# Mutating an antibody Fv against an anti-sigma factor antagonist

The target, an anti-sigma factor antagonist from Cerasicoccus: MELKVIRADDEVSHIALIGRMDHNGVSVVELKFLASTASRHKPTIVDMSEVTFVVSLGIRMLLGAAKSLQAQGCKIALVKTQPLVAETLRLAKLDQIFVLADTEEEALEKILAK

The starting Fv: VH: QVQLVQSGAEVKKPGSSVKVSCKASGGTFGIGPVSWVRQAPGQGLEWMGWIRPIFGVANYAQKFQGRVIITADESSNTAYMELNSLKSEDTAVYYCAKEEDDDDEDLFPVLGPGFDIWGQGTMVTVSS VL: DIVLTQTPLSLPVSLGDQASISCRSSQSLLFGGRFSLLHWYLQKPGQSPKLLIYKASNRASGVPDRFSGSGSGTDFTLKISRVEAEDLGVYFCSQDYGSSPPTFGAGTKLELK

Predicted complex (target, then binder):
Amino acid sequence: MELKVIRADDEVSHIALIGRMDHNGVSVVELKFLASTASRHKPTIVDMSEVTFVVSLGIRMLLGAAKSLQAQGCKIALVKTQPLVAETLRLAKLDQIFVLADTEEEALEKILAK
Amino acid sequence: QVQLVQSGAEVKKPGSSVKVSCKASGGTFGIGPVSWVRQAPGQGLEWMGWIRPIFGVANYAQKFQGRVIITADESSNTAYMELNSLKSEDTAVYYCAKEEDDDDEDLFPVLGPGFDIWGQGTMVTVSS
Amino acid sequence: DIVLTQTPLSLPVSLGDQASISCRSSQSLLFGGRFSLLHWYLQKPGQSPKLLIYKASNRASGVPDRFSGSGSGTDFTLKISRVEAEDLGVYFCSQDYGSSPPTFGAGTKLELK
Repeated sequence: MELKVIRADDEVSHIALIGRMDHNGVSVVELKFLASTASRHKPTIVDMSEVTFVVSLGIRMLLGAAKSLQAQGCKIALVKTQPLVAETLRLAKLDQIFVLADTEEEALEKILAK
Repeated sequence: QVQLVQSGAEVKKPGSSVKVSCKASGGTFGIGPVSWVRQAPGQGLEWMGWIRPIFGVANYAQKFQGRVIITADESSNTAYMELNSLKSEDTAVYYCAKEEDDDDEDLFPVLGPGFDIWGQGTMVTVSS
Repeated sequence: DIVLTQTPLSLPVSLGDQASISCRSSQSLLFGGRFSLLHWYLQKPGQSPKLLIYKASNRASGVPDRFSGSGSGTDFTLKISRVEAEDLGVYFCSQDYGSSPPTFGAGTKLELK
């Protein structure tokens, strides 16, 4: 799994995850993921468009960041999540934790809204 | 491994409230939801709502919306269900239940094995 | 809400009989073409429900292999190859197809003739 930083400024954290969020994929990116999201204490966008597979450990990594950001009053959005992954998140009511958005523009609007 | 231990039986009058506790022992609730399910004498099971204790986010069945309050105290590993405006038809055994937290590489852990961990149940009797 | 209809509601048996219990869902429980989100529980008198079968066909830990689940989508069956005294009680199917609240079937009482 690969992580790319798209935007990291005073207003937002925006990253992309690429590949499989399985045990191996998470172990490769987790430290960089948390440093690029939770540790910045900003409204956060995670581009999921190139995430092809997610296991429980991947969901836990995302929830760990969400918990840390919630403590700072910051929202986290998952953008362009593939249909099966998005449906899983909604079935588990995790759309109450993550903002699920179809576009970056929608995500940005929702994570910056009061 | 995790056990759910509930508070003791209660006898209540119509119009009053009851608050049942559910404590995780031998571990934590983890990241998954804790559900409340009730069973009237000789009847089936009825889901009332759930909470994710780590986030404090609760959901309620439409039937109980406005009468039930589900909360959690993460620091004490305890979830609570409060049912208000009690009626005789609220006489039931109240269970808390959860799925075991799973480190499995399965595709969707939040779609786990159903309720595999149940509290012992709390009998609430509503009578005049 | 997703309605689960169990048949029969009462199943008298002799020990050693085969038993078969049906659960029908008002909507498909098939998620992602891979998992049917239907589970089976046994509740013995005075006890909490105990998970037997999850995701239609998977036996929970410690459940004897005389229990088997089958079906997909809307029609599901629990079978007991040879009923033992410890199998008596009420069997419930349940679903947790999260777009609806979790629901339960009315139960099937497995009892001696």

The site is mostly helical. Hydrophobic I59, L63, L84, L91, L94 and I97 lie among polar S56, R60, K67, E87 and Q96, with F53, V54, V55 and K93 in loops. Binder residues carry H: or L: for the heavy or light chain, numbered sequentially along each; target residues have no prefix. All structures and binding effects are computed, not measured.

## H:I31L and H:E105F

H:I31 in CDR-H1 rests against R60 and L63, while H:E105 in CDR-H3 grazes H23 and V55. What do leucine and phenylalanine do there?

Predicted affinity holds level, so the start remains the running best. Leucine keeps the same partners and phenylalanine only brushes S56, while nearby packing on F53 and V55 is lost.

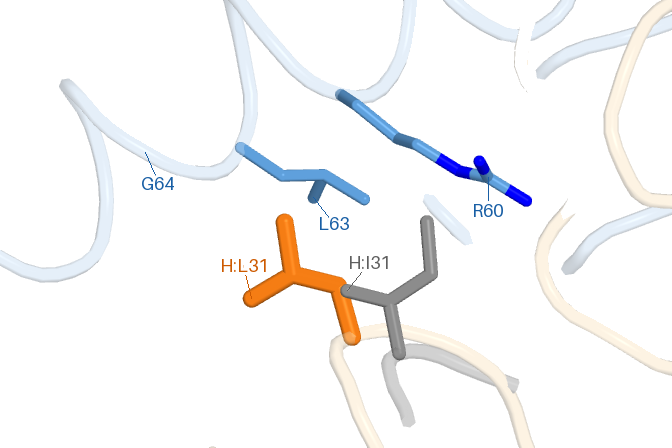
H:I31L beside R60, L63 and G64, with the old side chain gray, the new one orange and target residues blue. Dashes in these pictures mark polar contacts in a single prediction; the text follows the consensus of the predictions, so the two can differ.

## H:F55Q

The ring of H:F55 in CDR-H2 lies against L63, A66, K67 and I97. How does glutamine compare?

Predicted affinity falls sharply, and the candidate cannot be placed reliably on the target. A polar amide is probably a poor substitute for a ring on this largely nonpolar patch.

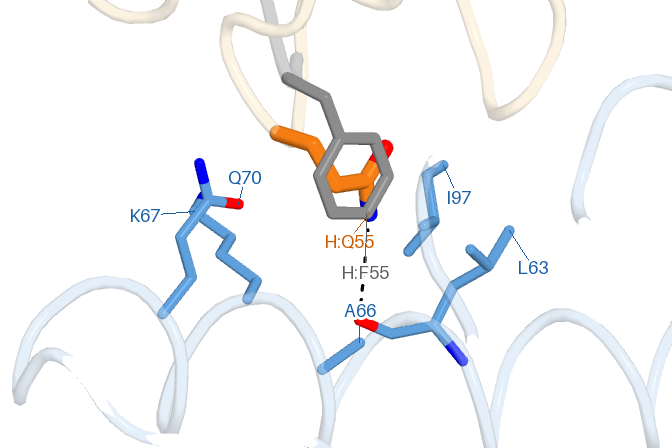
H:F55Q with L63, A66, K67, Q70 and I97.

## H:R52M and H:F55Y

H:R52 in CDR-H2 hydrogen-bonds to the A92 backbone and touches L94. What if it becomes methionine while H:F55, on its nonpolar patch, gains a hydroxyl?

The result is a large fall in predicted affinity, with no trustworthy binding geometry. Methionine cannot make arginine's hydrogen bond, and the hydroxyl may be hard to accommodate; either could be responsible.

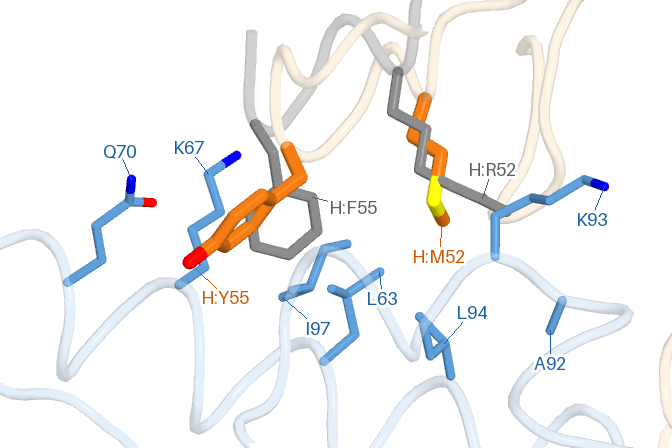
H:R52M and H:F55Y with L63, K67, A92, L94 and I97.

## H:F55G

Glycine removes the side chain that meets L63, A66, K67 and I97. What follows?

Predicted affinity falls steeply, and the model finds no convincing way to dock the Fv. With both glycine and glutamine faring so poorly, the ring looks like an anchor.

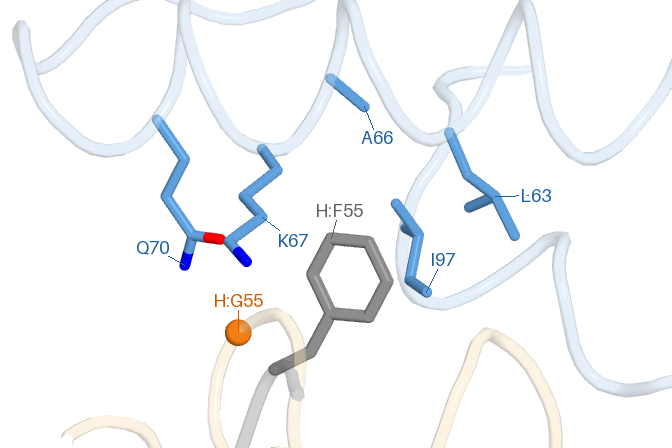
H:F55G with L63, A66, K67, Q70 and I97.

## H:V110F

H:V110 in CDR-H3 contacts A92. What does a larger, aromatic side chain do here?

Predicted affinity rises, making this candidate the running best. The ring reaches I59, L63 and L94, likely filling hydrophobic space that valine cannot. H:D104 also gains backbone hydrogen bonds with S56 and L57.

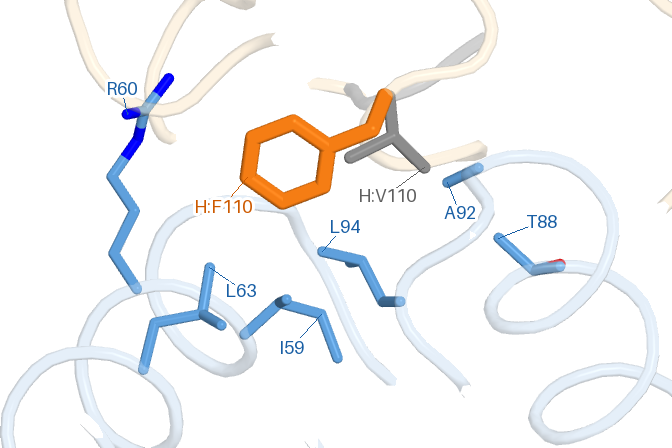
H:V110F amid I59, R60, L63, T88, A92 and L94.

## H:R52H and H:I54L

In the running best, H:R52 bonds to A92 and touches L94 and I97. Nearby H:I54 meets K67 through both packing and a backbone hydrogen bond. How do histidine and leucine fare?

Predicted affinity is about the same, and neither mutation is kept. Histidine gives up the A92 bond but lies against K93 and I97, perhaps in compensation. Leucine retains only the backbone bond to K67.

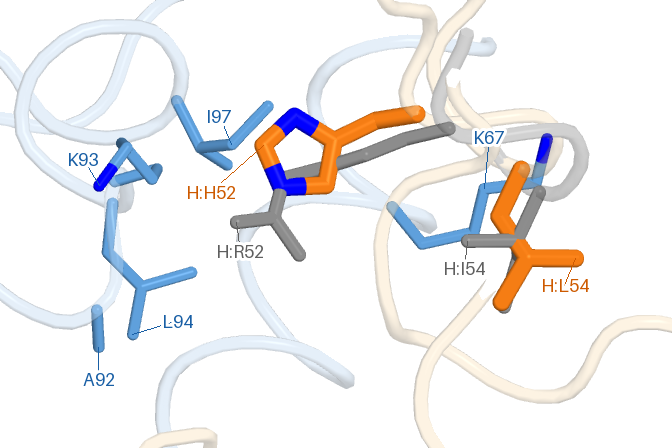
H:R52H and H:I54L near K67, A92, K93, L94 and I97.

## H:R52F and H:P113L

Phenylalanine replaces the arginine that bonds to A92, and leucine replaces a CDR-H3 proline with no lasting target contact. Does the pair change anything?

Predicted affinity hardly moves, so the running best stands. The ring covers K93, L94 and I97, plausibly offsetting the missing hydrogen bond. H:L113 also stays clear of the target.

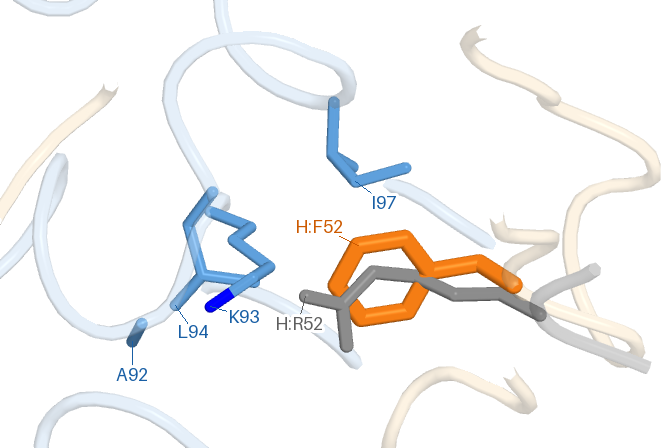
H:R52F with A92, K93, L94 and I97.

## H:F55N and H:L107A

H:F55 occupies its patch and now also bonds to Q70 through its backbone, while H:L107 in CDR-H3 leans on F53. What happens when both shrink?

Down goes predicted affinity. Alanine still touches F53, but asparagine keeps only I97 and the Q70 bond. H:I54 loses its bond to K67, and H:F110 leaves L63. Earlier candidates point to the missing ring, though this pair does not isolate it.

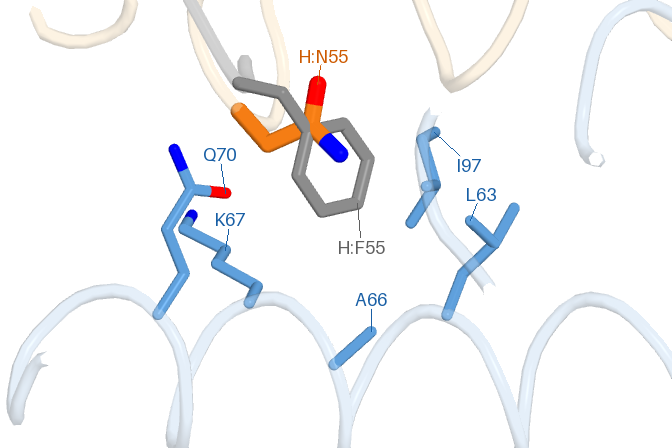
H:F55N with L63, A66, K67, Q70 and I97.

## H:R52V and L:G98W

H:R52 contacts A92, L94 and I97, and the backbone of L:G98 in CDR-L3 hydrogen-bonds to K93. What comes of shrinking one and enlarging the other?

Predicted affinity falls. Valine has no stable contact, and tryptophan trades the K93 bond for packing on E87, R90 and L91. The H:N59 bond to Q96 and the H:F110 contact with I59 also vanish. The new packing apparently cannot cover these losses.

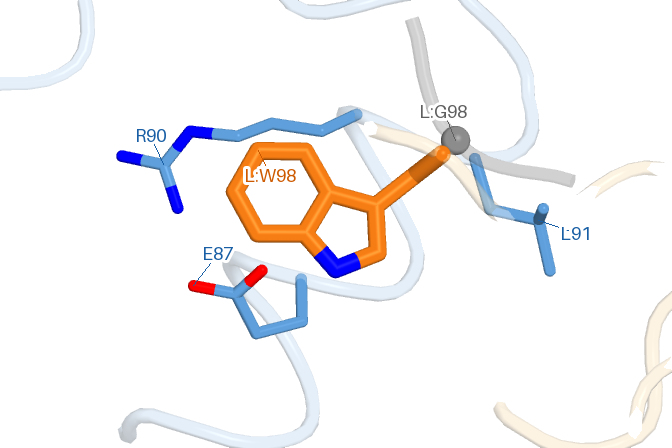
H:R52V's companion mutation L:G98W, beside E87, R90 and L91.

## H:L111V

H:L111 in CDR-H3 sits against T88 and L91. How does the shorter valine compare?

Predicted affinity is essentially unchanged, and leucine stays. Valine keeps T88 but misses L91, while H:D106 gains a backbone bond to S56. The position seems to tolerate some trimming.

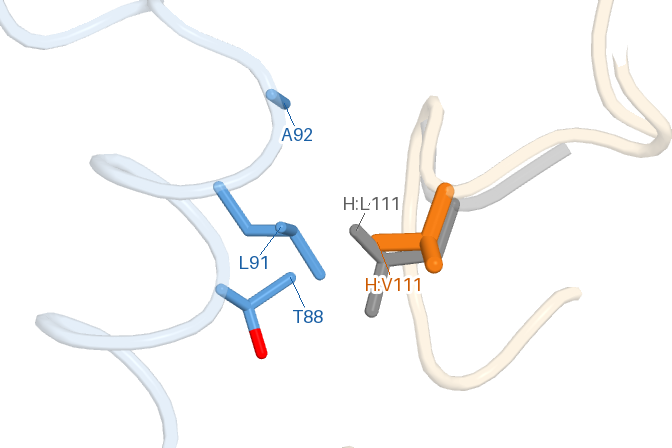
H:L111V with T88, L91 and A92.

## H:R52K

Lysine preserves the charge of H:R52, which bonds to A92 and lies against L94 and I97. Are the two interchangeable?

This mutation lowers predicted affinity. Lysine touches K93 and L94 but loses both the A92 bond and I97, whereas histidine and phenylalanine retain I97. A flat group, whether guanidinium or ring, may matter more than positive charge.

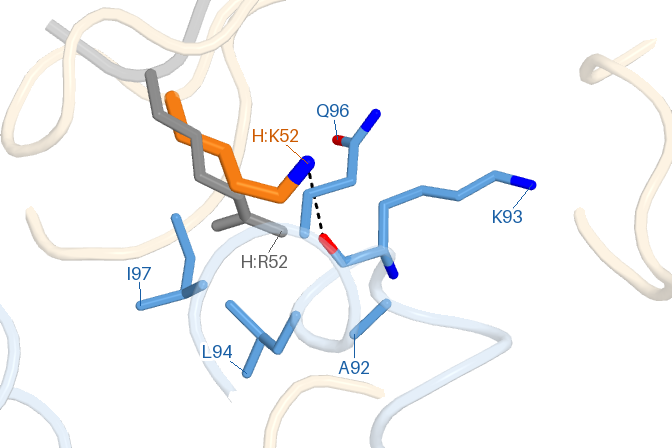
H:R52K with A92, K93, L94, Q96 and I97.

## H:L107P and L:G32Q

H:L107 rests on F53, and L:G32 in CDR-L1 only skims E87. What do proline and glutamine bring?

Predicted affinity rises, and both mutations join H:V110F in the running best. Glutamine packs against L84 and hydrogen-bonds to its backbone and to E87. Proline keeps F53 and may stiffen CDR-H3, which gains contacts with S56 and H23. Either mutation could account for the gain.

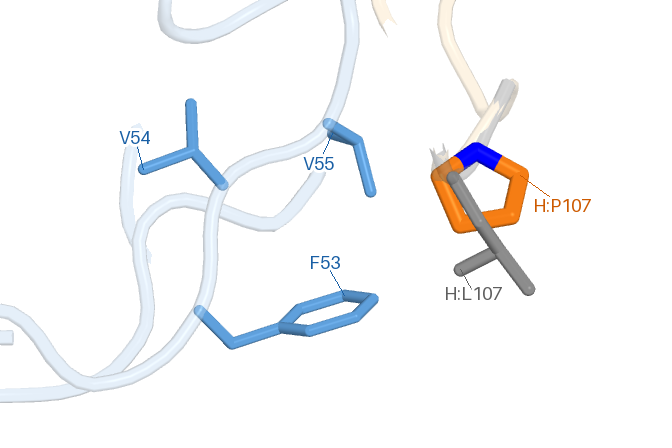
H:L107P beside F53, V54 and V55.

## H:P107F

H:P107 now provides the contact with F53. What if it becomes phenylalanine?

A fall in predicted affinity follows, so proline stays. The aromatic ring leaves F53 and merely brushes V54, V55 and S56, while H:D102 and H:D104 lose hydrogen bonds to S56. The change probably disturbs how the loop sits.

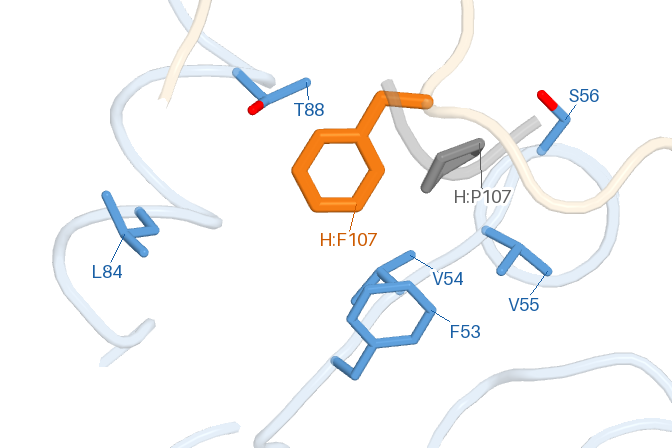
H:P107F with F53, V54, V55, S56, L84 and T88.

## H:I54M and H:D104G

H:I54 contacts K67. H:D104 in CDR-H3 makes backbone bonds with S56 and L57, touches L57 and forms a salt bridge with R60. How do methionine and glycine perform?

Predicted affinity rises, and this candidate becomes the running best. Methionine preserves the K67 contacts. Glycine still bonds to S56 and L57, and H:D102 takes over the salt bridge. Thinning this acidic loop may ease charge repulsion, but the contacts do not clearly explain the gain or assign it to one mutation.

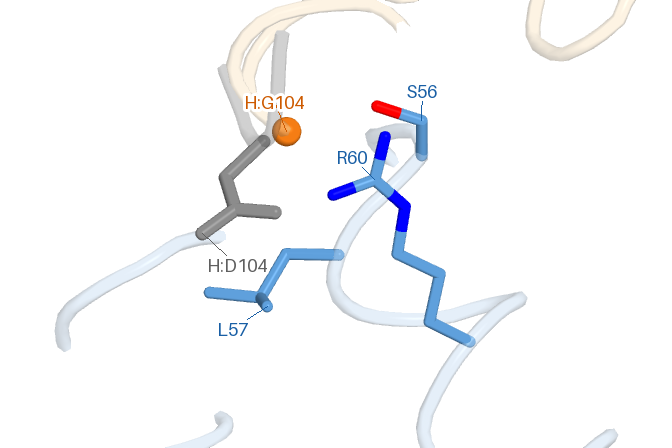
H:D104G with S56, L57 and R60.

## H:R52F and H:D102Y

H:R52 meets A92 and L94, while H:D102 in CDR-H3 bonds to S56 and holds R60 by a backbone bond and a salt bridge. What if both turn aromatic?

Predicted affinity falls, and the pair is dropped. Phenylalanine again covers K93, L94 and I97, but tyrosine scarcely reaches S56 or R60. Although H:D103 picks up the salt bridge, H:G104 loses L57 and H:L111 loses T88 and A92. Since H:R52F appears in an earlier neutral pair, losing the aspartate is the likelier cause.

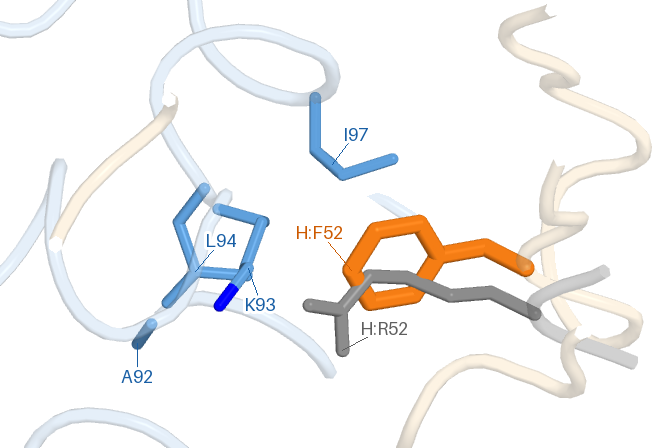
H:R52F beside A92, K93, L94 and I97.

## What this target wants from a binder

The best design overall carries H:I54M, H:D104G, H:L107P, H:V110F and L:G32Q. Its predicted affinity is far above the start's, and its interface is modelled with confidence.

Its sequence: VH: QVQLVQSGAEVKKPGSSVKVSCKASGGTFGIGPVSWVRQAPGQGLEWMGWIRPMFGVANYAQKFQGRVIITADESSNTAYMELNSLKSEDTAVYYCAKEEDDDGEDPFPFLGPGFDIWGQGTMVTVSS VL: DIVLTQTPLSLPVSLGDQASISCRSSQSLLFQGRFSLLHWYLQKPGQSPKLLIYKASNRASGVPDRFSGSGSGTDFTLKISRVEAEDLGVYFCSQDYGSSPPTFGAGTKLELK

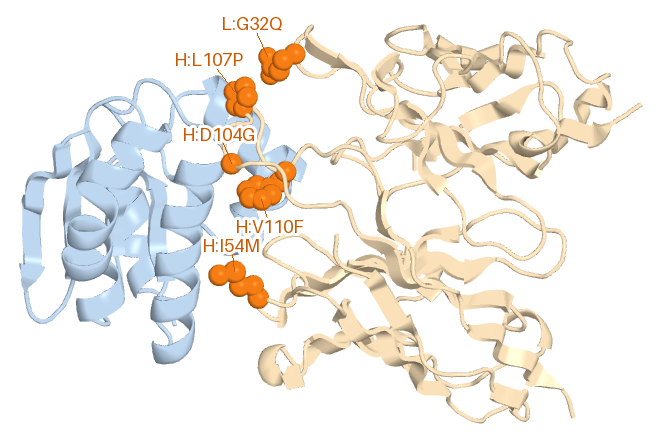
The final complex, with the target pale blue, the binder pale orange and side chains that differ from the start as orange spheres.

The predictions favor a hydrophobic core, with phenylalanine at H:55 against L63, A66, K67 and I97, and another at H:110 against I59, L63 and L94. H:L111 and L:F31, the latter never varied, extend the packing across T88 and L91.

Around that core, they favor aspartate at H:102 for S56 and R60, and a CDR-H3 backbone able to bond with S56 and L57. Arginine suits H:52, though rings appear tolerated. Methionine at H:54, glycine at H:104, proline at H:107 and glutamine at L:32 are supported only as members of pairs.

The models argue against small or polar residues at H:55, lysine at H:52 and phenylalanine at H:107. Valine or methionine at H:52, tyrosine at H:55 or H:102 and tryptophan at L:98 also deserve caution, though each fares poorly only alongside another mutation.